Scientist: The target is a molybdopterin synthase sulfur carrier subunit from a Thermoproteota archaeon: MPLVKVKLYMSFREIAGSEEISLYLPDGATVADMLEEISKELPELGRRIEKEDYILMKGGRWPKPHEKLSEGDEFALFPPVGGGSPEVL

The starting binder is a nanobody, numbered sequentially along its chain: QVQLVESGGGLVQPGGSLRLSCVASGFTDDSGSSNWFRQAPGKEREFVAGVMRIIGQSYYADSVKGRFTVSRDDAKNTVYLQMNSLKPEDTGVYYCKRYDRSQGEALWGQGTQVTVSS

Predicted starting complex, target first:
Amino acid sequence: MPLVKVKLYMSFREIAGSEEISLYLPDGATVADMLEEISKELPELGRRIEKEDYILMKGGRWPKPHEKLSEGDEFALFPPVGGGSPEVL
Amino acid sequence: QVQLVESGGGLVQPGGSLRLSCVASGFTDDSGSSNWFRQAPGKEREFVAGVMRIIGQSYYADSVKGRFTVSRDDAKNTVYLQMNSLKPEDTGVYYCKRYDRSQGEALWGQGTQVTVSS
Repeated sequence: MPLVKVKLYMSFREIAGSEEISLYLPDGATVADMLEEISKELPELGRRIEKEDYILMKGGRWPKPHEKLSEGDEFALFPPVGGGSPEVL
Repeated sequence: QVQLVESGGGLVQPGGSLRLSCVASGFTDDSGSSNWFRQAPGKEREFVAGVMRIIGQSYYADSVKGRFTVSRDDAKNTVYLQMNSLKPEDTGVYYCKRYDRSQGEALWGQGTQVTVSS
């Protein structure tokens, strides 16, 4: 069961009541499964994800939804700046 | 006993269409994504398309974008893959995969063969 960490920024911290969340996911789970689990645990954040009102980063890149999770993976989840398209870091 | 069963595969000419079904039974938790993978002879299993069940977003491999559409019917606990403009490169065994939180694992179906041949 990989353990993954999601660091939260800006208003997402207030929604979660934490600067980060940790998730244990089954073997073979993906980024999409991680987002689904977040949405189940935190419905208000899930509504933001459903509306595509978020940026998700793994290191300097936007991970693909079907990408498999590995033990110790770290992500950053934050709202879009200025209401525009996310920038590639 | 949880199960995923694929159906709808077959032999089709290039440019043709097929609709695959993945019927789920025995699941007690509807969270997690549903995904389609395929495996061609002598190759590794590769991602094709998926849909997030809670979030409702669909996502696709670059090689199938604009040709394939994933959809679902929650009342029938079924996920569909509509495959249009089929190419010989789409030939393979198609599997559905679903995350099952209550079992602590992702589950695979047995697969359905798709053959695109002139």

Where does it sit?

Colleague: On an acidic helical face of the target, with Asp33, Glu36 and Glu37 beside Lys40, and on the loops around Pro26 and His66. The binder's CDR1 and CDR2 meet the helix, while CDR3 reaches Glu37 and the Pro26 loop. All the structures and binding changes here come from computation, not measurement.

Scientist: What does Gly32→Asn/Tyr99→Ser/Arg101→Thr do to the binder?

Colleague: Computed binding goes down sharply, and the mutant has no reliable pose. In the starting CDR3, Tyr99 packs on the target's Pro26 and Asp33, and Arg101 forms a salt bridge with its Glu37. Small polar replacements probably supply neither, though the substitution at CDR1's lightly touching Gly32 may also contribute.

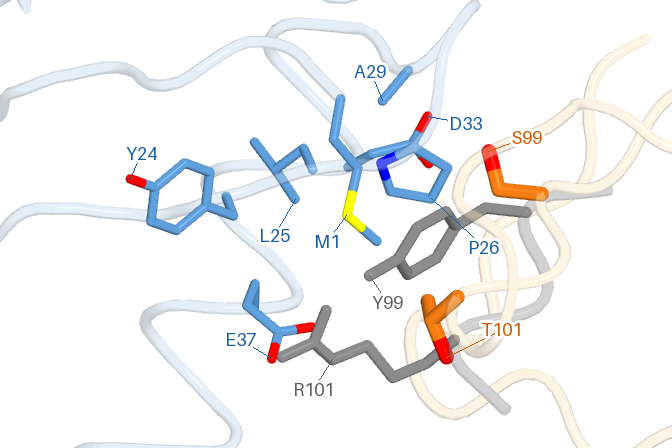
Tyr99→Ser/Arg101→Thr laid onto the earlier pose near target Pro26, Asp33 and Glu37, with old side chains gray, new ones orange and target residues blue. The close-ups each come from a single predicted structure, whose polar contacts are dashed; a bond that most other predictions lack is treated as absent in the text.

Scientist: And Gly104→Leu/Glu105→Arg, in CDR3?

Colleague: Predicted binding is greatly improved, and this mutant becomes the incumbent. Gly104 only grazes the target's Met1 and Pro26, whereas leucine packs against both. Position 105 just brushes Pro26 either way. The hydrophobic contact could help, as could a positive charge near an acidic target, but the two are not separated here.

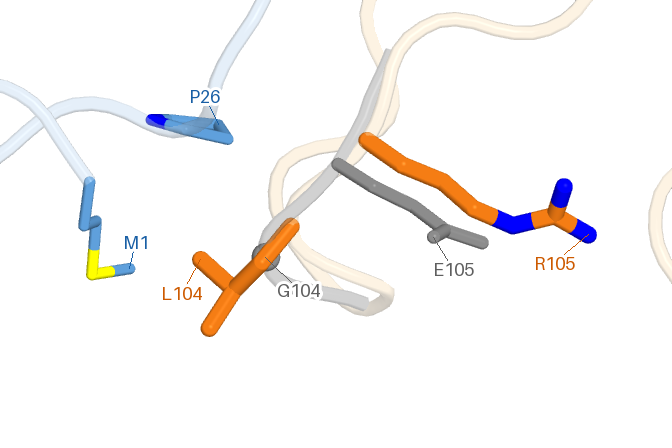
Gly104→Leu/Glu105→Arg beside target Met1 and Pro26.

Scientist: What about Lys97→Ser/Arg105→Phe?

Colleague: That is predicted to destabilize the complex severely. Lys97 in CDR3 hydrogen-bonds to the backbone of the target's Gly28, and serine, presumably too short, keeps no lasting contact. Phe105 only skims the target's Pro26 and Asp27, offering little in return.

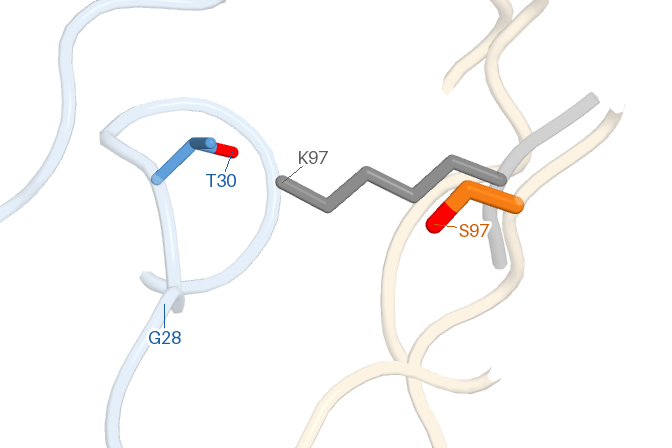
Lys97→Ser near target Gly28 and Thr30.

Scientist: How does Gln57→His/Tyr99→Arg/Leu104→Tyr fare?

Colleague: The modelled interaction gets weaker. In CDR2, Gln57 bonds to the backbone of the target's Ile49 and Glu50; histidine keeps only the Glu50 bond, though it adds packing there. Arg99 gains backbone partners in the target's Asp27 and Gly28 but leaves Pro26, and Tyr104 loses leucine's packing. The new polar contacts may not repay the loss of cover over that proline.

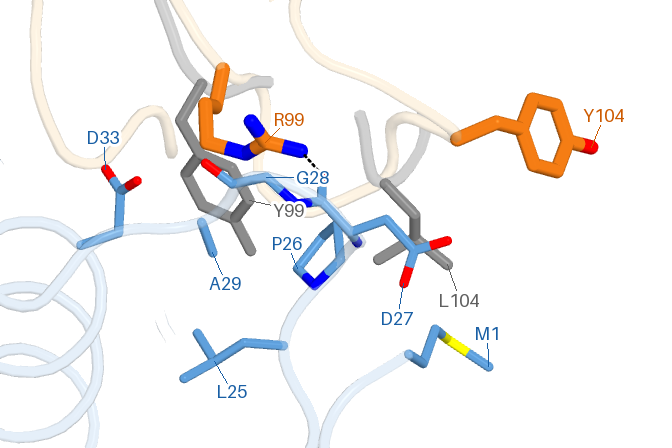
Tyr99→Arg/Leu104→Tyr with target Met1, Pro26, Asp27, Gly28 and Asp33.

Scientist: What happens with Ser31→Thr/Ser33→Pro, in CDR1?

Colleague: Predicted binding is heavily reduced, with no dependable placement. The binder's Ser31 hardly meets the target, but its Ser33 bonds to the target's Asp33 through both backbone and side chain. Proline has neither an amide hydrogen nor a hydroxyl, making it the likelier cause.

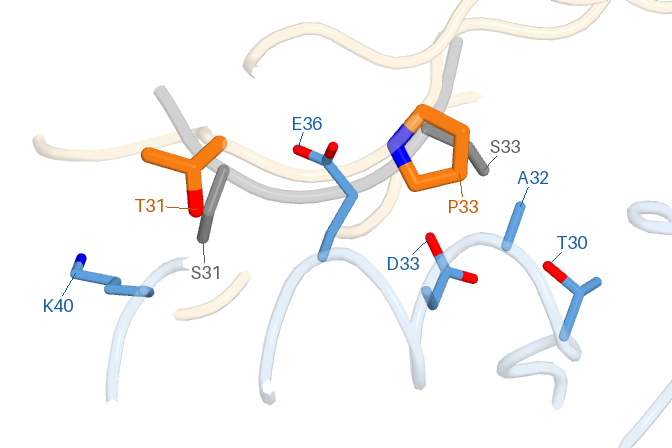
Ser31→Thr/Ser33→Pro laid onto the earlier pose near target Asp33, Glu36 and Lys40.

Scientist: And Gly32→Thr/Ile55→Thr?

Colleague: Computed binding falls steeply, and the pose becomes uncertain. In the incumbent, Gly32's backbone bonds to the target's Glu36, while CDR2's Ile55 nestles among its Leu35, Glu36, Ser39, Ile49 and Glu50. A smaller, polar threonine probably suits that partly hydrophobic patch poorly, and a branched residue at 32 could strain CDR1.

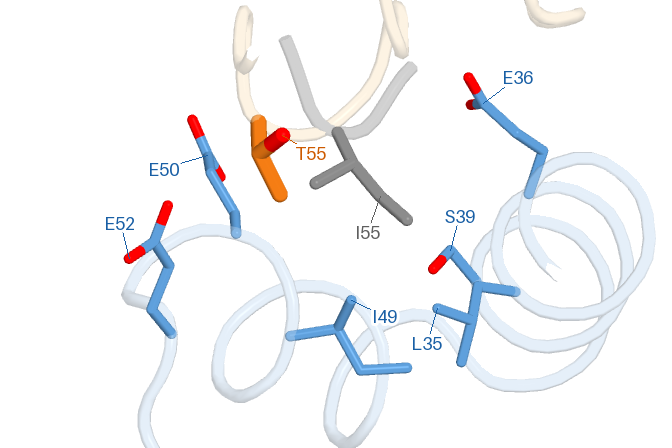
Ile55→Thr among target Leu35, Glu36, Ser39, Ile49 and Glu50.

Scientist: What comes of Ser33→Asn/Leu104→Tyr/Ala106→Ser?

Colleague: A much weaker modelled interaction. Asn33 keeps a side-chain bond to the target's Asp33 but loses the backbone one. Tyr104 packs much as leucine does this time, and CDR3's Ser106 gives up alanine's faint contact with the target's Asp27. Elsewhere, the binder's Asp29, Gly32 and Met52 lose contacts with the target's Lys40, Glu36 and Leu35 respectively, suggesting a shift along the helix.

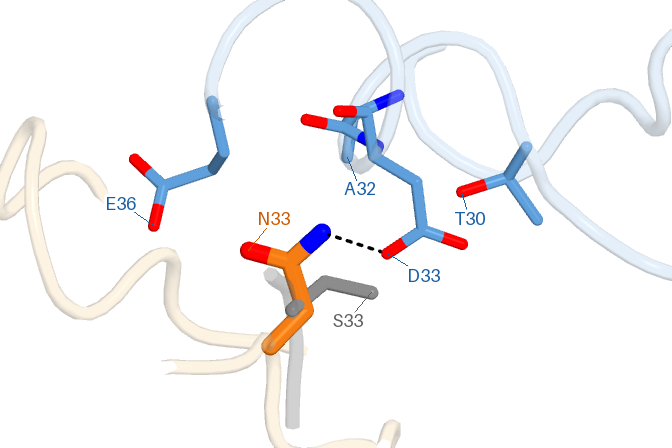
Ser33→Asn near target Thr30, Ala32, Asp33 and Glu36.

Scientist: What does Gly32→Glu/Ile54→Thr give?

Colleague: A large drop in computed binding, without a trustworthy pose. Ile54 in CDR2 packs on the target's Glu36 and Lys40 and bonds to Glu36 through its backbone. Threonine offers less nonpolar surface, and glutamate at 32 would put negative charge beside the target's own carboxylates. Either could be responsible.

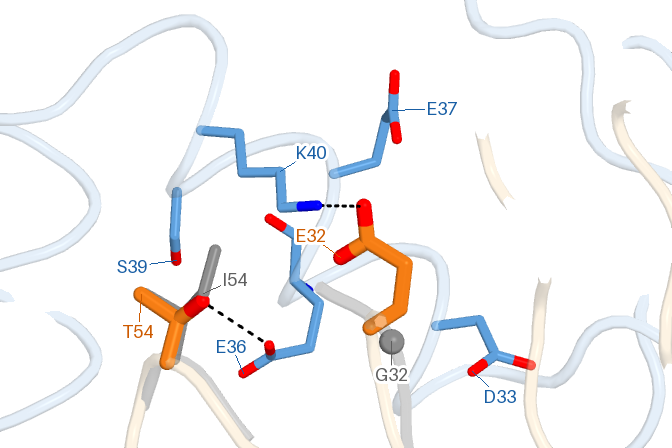
Gly32→Glu/Ile54→Thr near target Asp33, Glu36, Glu37 and Lys40.

Scientist: How about Asp29→Asn/Ser31→Asp?

Colleague: It is predicted to destabilize the complex greatly, leaving the binder's position unresolved. CDR1's Asp29 forms a salt bridge with the target's Lys40, which neutral asparagine cannot do. The negative charge moves instead to position 31, where the target's Glu36 may repel it.

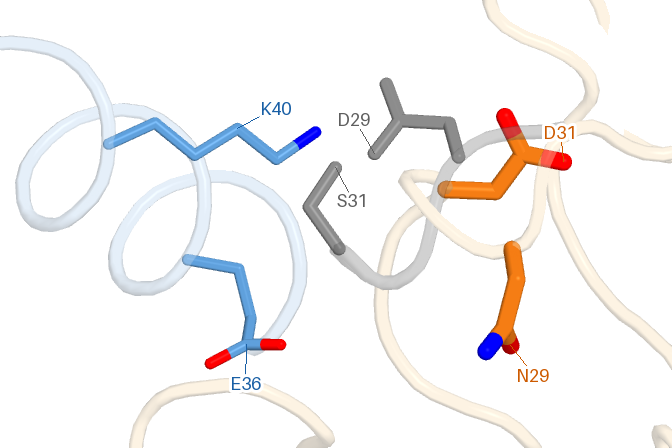
Asp29→Asn/Ser31→Asp beside target Glu36 and Lys40.

Scientist: And Leu104→Gly alone?

Colleague: Predicted binding is sharply reduced, and no convincing pose emerges. Glycine has no side chain to pack on the target's Met1 and Pro26. So leucine matters in this incumbent, and Arg105 without it does not preserve the earlier gain.

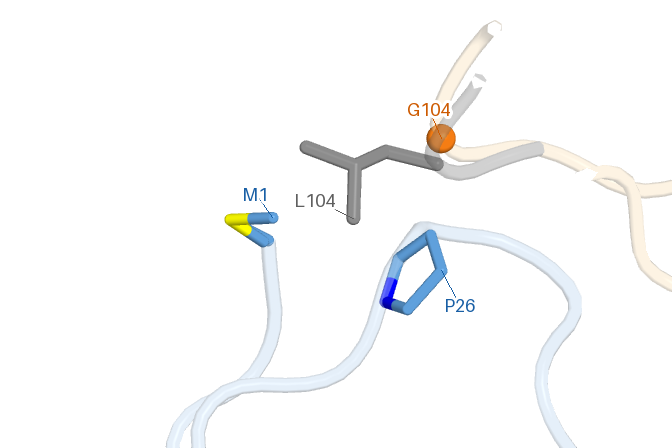
Leu104→Gly laid onto the earlier pose beside target Met1 and Pro26.

Scientist: What about Gly32→Glu/Ile54→Val/Tyr59→Ser?

Colleague: The modelled interaction gets far weaker, with the docking left in doubt. Glutamate again faces the acidic helix, and valine shortens the side chain lying on the target's Glu36 and Lys40. Serine removes the CDR2 ring that packs on the target's Ala32, Pro65 and His66. Their separate costs are unknown.

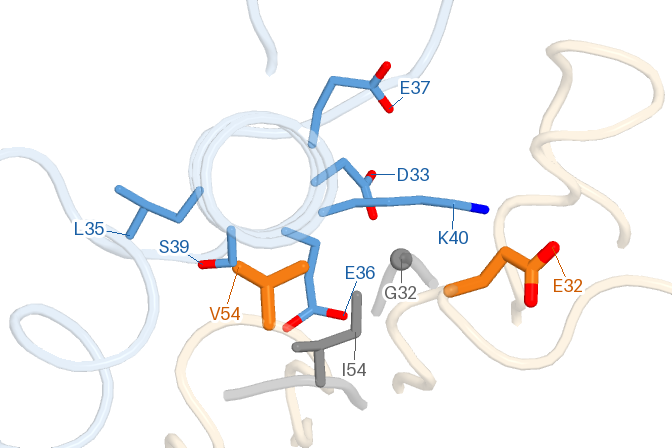
Gly32→Glu/Ile54→Val laid onto the earlier pose near target Asp33, Glu36, Glu37 and Lys40.

Scientist: How does Gly32→Trp/Ala106→Thr do?

Colleague: Computed binding goes down. Trp32 trades glycine's backbone bond to the target's Glu36 for packing on Glu36, Glu37 and Lys40. Thr106 gains a bond to the backbone of the target's Asp27 and rests on Gly28. These added contacts don't explain the decline; perhaps glycine's bond and flexibility are worth more.

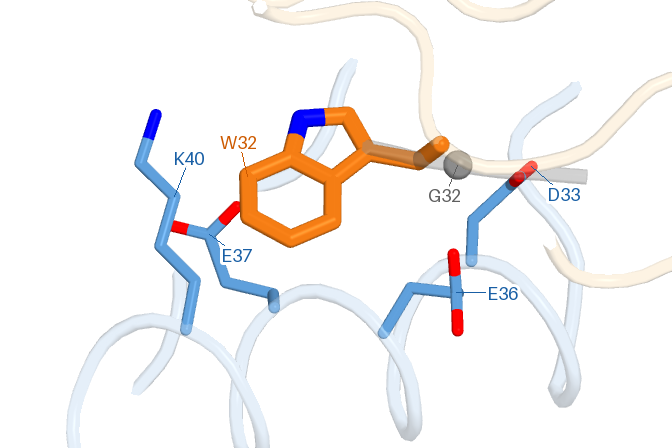
Gly32→Trp with target Asp33, Glu36, Glu37 and Lys40.

Scientist: And Ile54→Leu/Leu104→Asn?

Colleague: Predicted binding is strongly reduced, and the complex has no well-defined arrangement. Polar asparagine is probably a poor partner for the target's Met1 and Pro26. Leucine at 54 stays hydrophobic but branches differently against the target's Glu36 and Lys40, and its own effect is hidden by the other substitution.

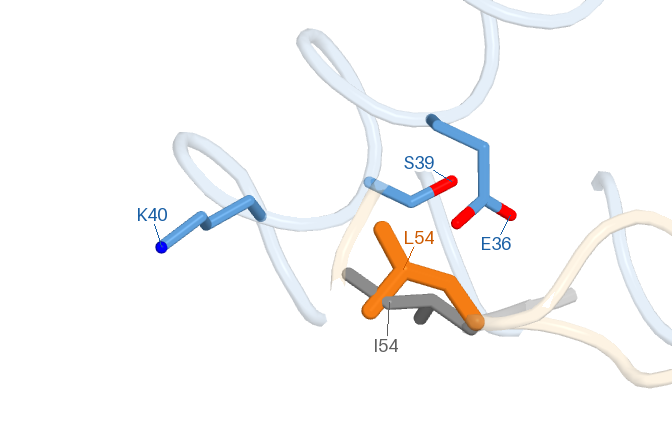
Ile54→Leu laid onto the earlier pose near target Glu36, Ser39 and Lys40.

Scientist: What does Ser33→Lys do by itself?

Colleague: It is predicted to destabilize the complex badly, and no credible pose remains. Lysine complements the charge of the target's Asp33, but serine's two hydrogen bonds are made at close quarters. With the proline and asparagine mutants, this suggests that small size and precise geometry matter more here than charge.

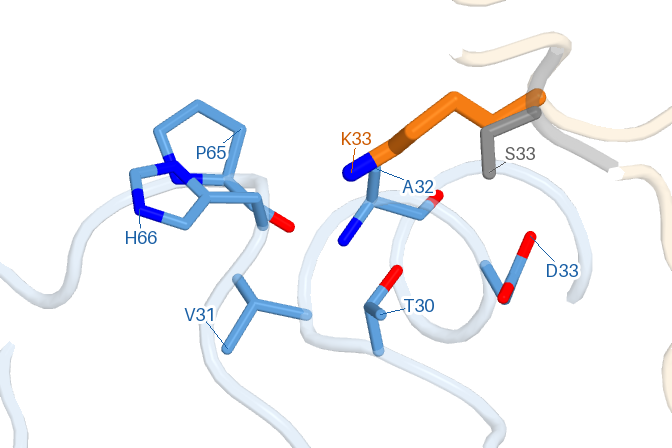
Ser33→Lys laid onto the earlier pose near target Thr30, Ala32, Asp33 and His66.

Scientist: And Arg101→Asn?

Colleague: Computed binding plunges, and the binder cannot be placed with confidence. In the incumbent, Arg101 forms salt bridges with the target's Glu37 and Glu41, despite lying near its positive Lys40. Asparagine lacks both reach and charge, as does the earlier threonine, so that pairing looks important.

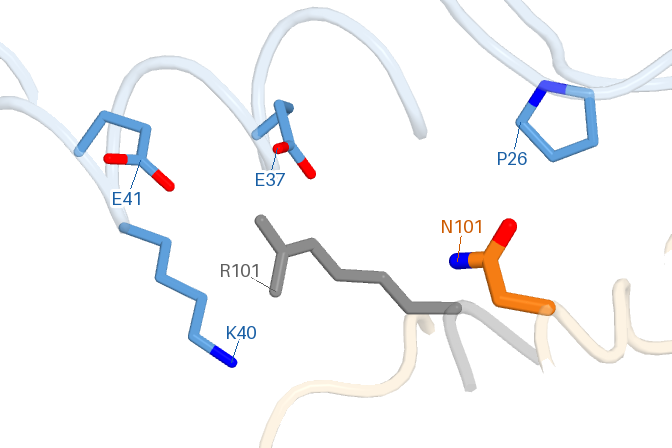
Arg101→Asn laid onto the earlier pose near target Glu37, Lys40 and Glu41.

Scientist: What happens with Ser31→Arg?

Colleague: The modelled interaction gets stronger, making this the incumbent. Serine only grazes the target's Glu36 and Lys40. Arginine lies along Glu37 and Lys40 and forms salt bridges with Glu37 and Glu41, which probably explains the gain.

Other contacts adjust too. The binder's Asp30 takes over the Lys40 salt bridge from Asp29, and Tyr99 adds packing on the target's Ala29. Arg101 leaves the vicinity of Lys40 and bonds to the backbone of the target's Tyr24.

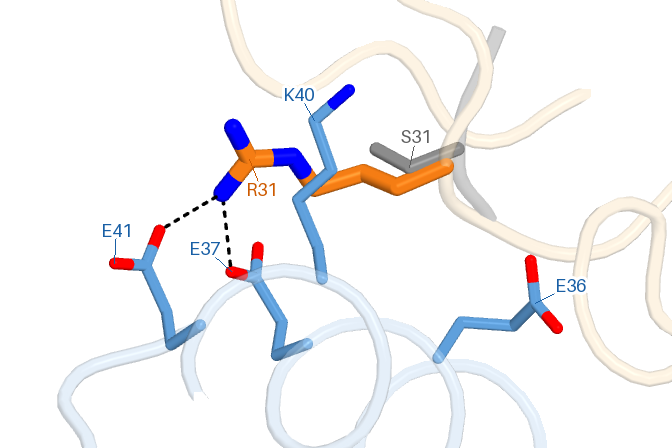
Ser31→Arg with target Glu36, Glu37, Lys40 and Glu41.

Scientist: What about Tyr99→Leu/Leu104→Gly/Arg105→Glu?

Colleague: Predicted binding is improved, and this mutant takes over as incumbent. Leu99 keeps tyrosine's packing on the target's Pro26, Ala29 and Asp33 but lacks its hydrogen bond to Glu37. Gly104 gives up leucine's packing, yet it and Ala106 now make backbone-to-backbone bonds with the target's Asp27. Glu105 stays peripheral. The binder also loses Ile55's packing on target Glu36 and Arg101's bond to target Tyr24.

Leu104→Gly alone is very costly in the earlier incumbent, so context matters. With different residues at 31, 99 and 105, CDR3 seems able to pair its backbone with the target loop instead. No one substitution can take the credit.

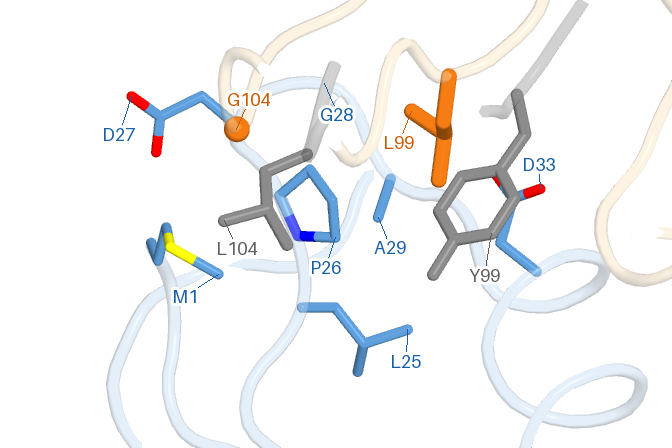
Tyr99→Leu/Leu104→Gly with target Met1, Pro26, Asp27, Ala29 and Asp33.

Scientist: Which design is best overall?

Colleague: That last mutant: QVQLVESGGGLVQPGGSLRLSCVASGFTDDRGSSNWFRQAPGKEREFVAGVMRIIGQSYYADSVKGRFTVSRDDAKNTVYLQMNSLKPEDTGVYYCKRLDRSQGEALWGQGTQVTVSS

Its modelled interface is confident, and its predicted binding is far better than the starting design's. Positions 104 and 105 have reverted, so it differs only by Ser31→Arg/Tyr99→Leu.

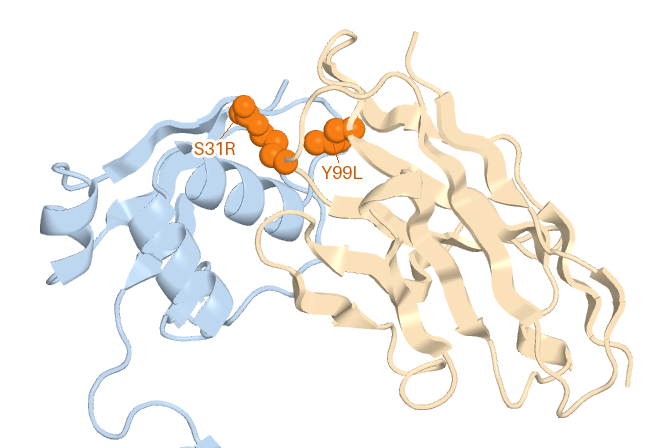
The whole final complex, with the target pale blue, the binder pale orange and side chains that differ from the start as orange spheres.

Scientist: So what does this target want from a binder?

Colleague: The predictions favor arginines at binder positions 31 and 101, facing the target's Glu37, and an aspartate in CDR1 for its Lys40. They favor serine at 33 against the target's Asp33, and glycine at 32, whose backbone joins those of binder residues 53 to 55 in bonding to target Glu36.

The best design also keeps hydrophobic packing from its Met52, Ile54, Ile55 and Tyr59, with framework Phe47 on the target's His66, while its Lys97 and Gln57 reach target backbone. Support for these is less direct, since none is changed alone. At the target's Pro26 loop, the predictions favor a hydrophobic residue at 99 and, depending on context, either leucine packing or glycine backbone pairing at 104.

They argue against bulk or proline at binder position 33, losing the charge at 101 and, more tentatively, acidic residues at 31 or 32 and smaller polar replacements for the CDR2 packing residues.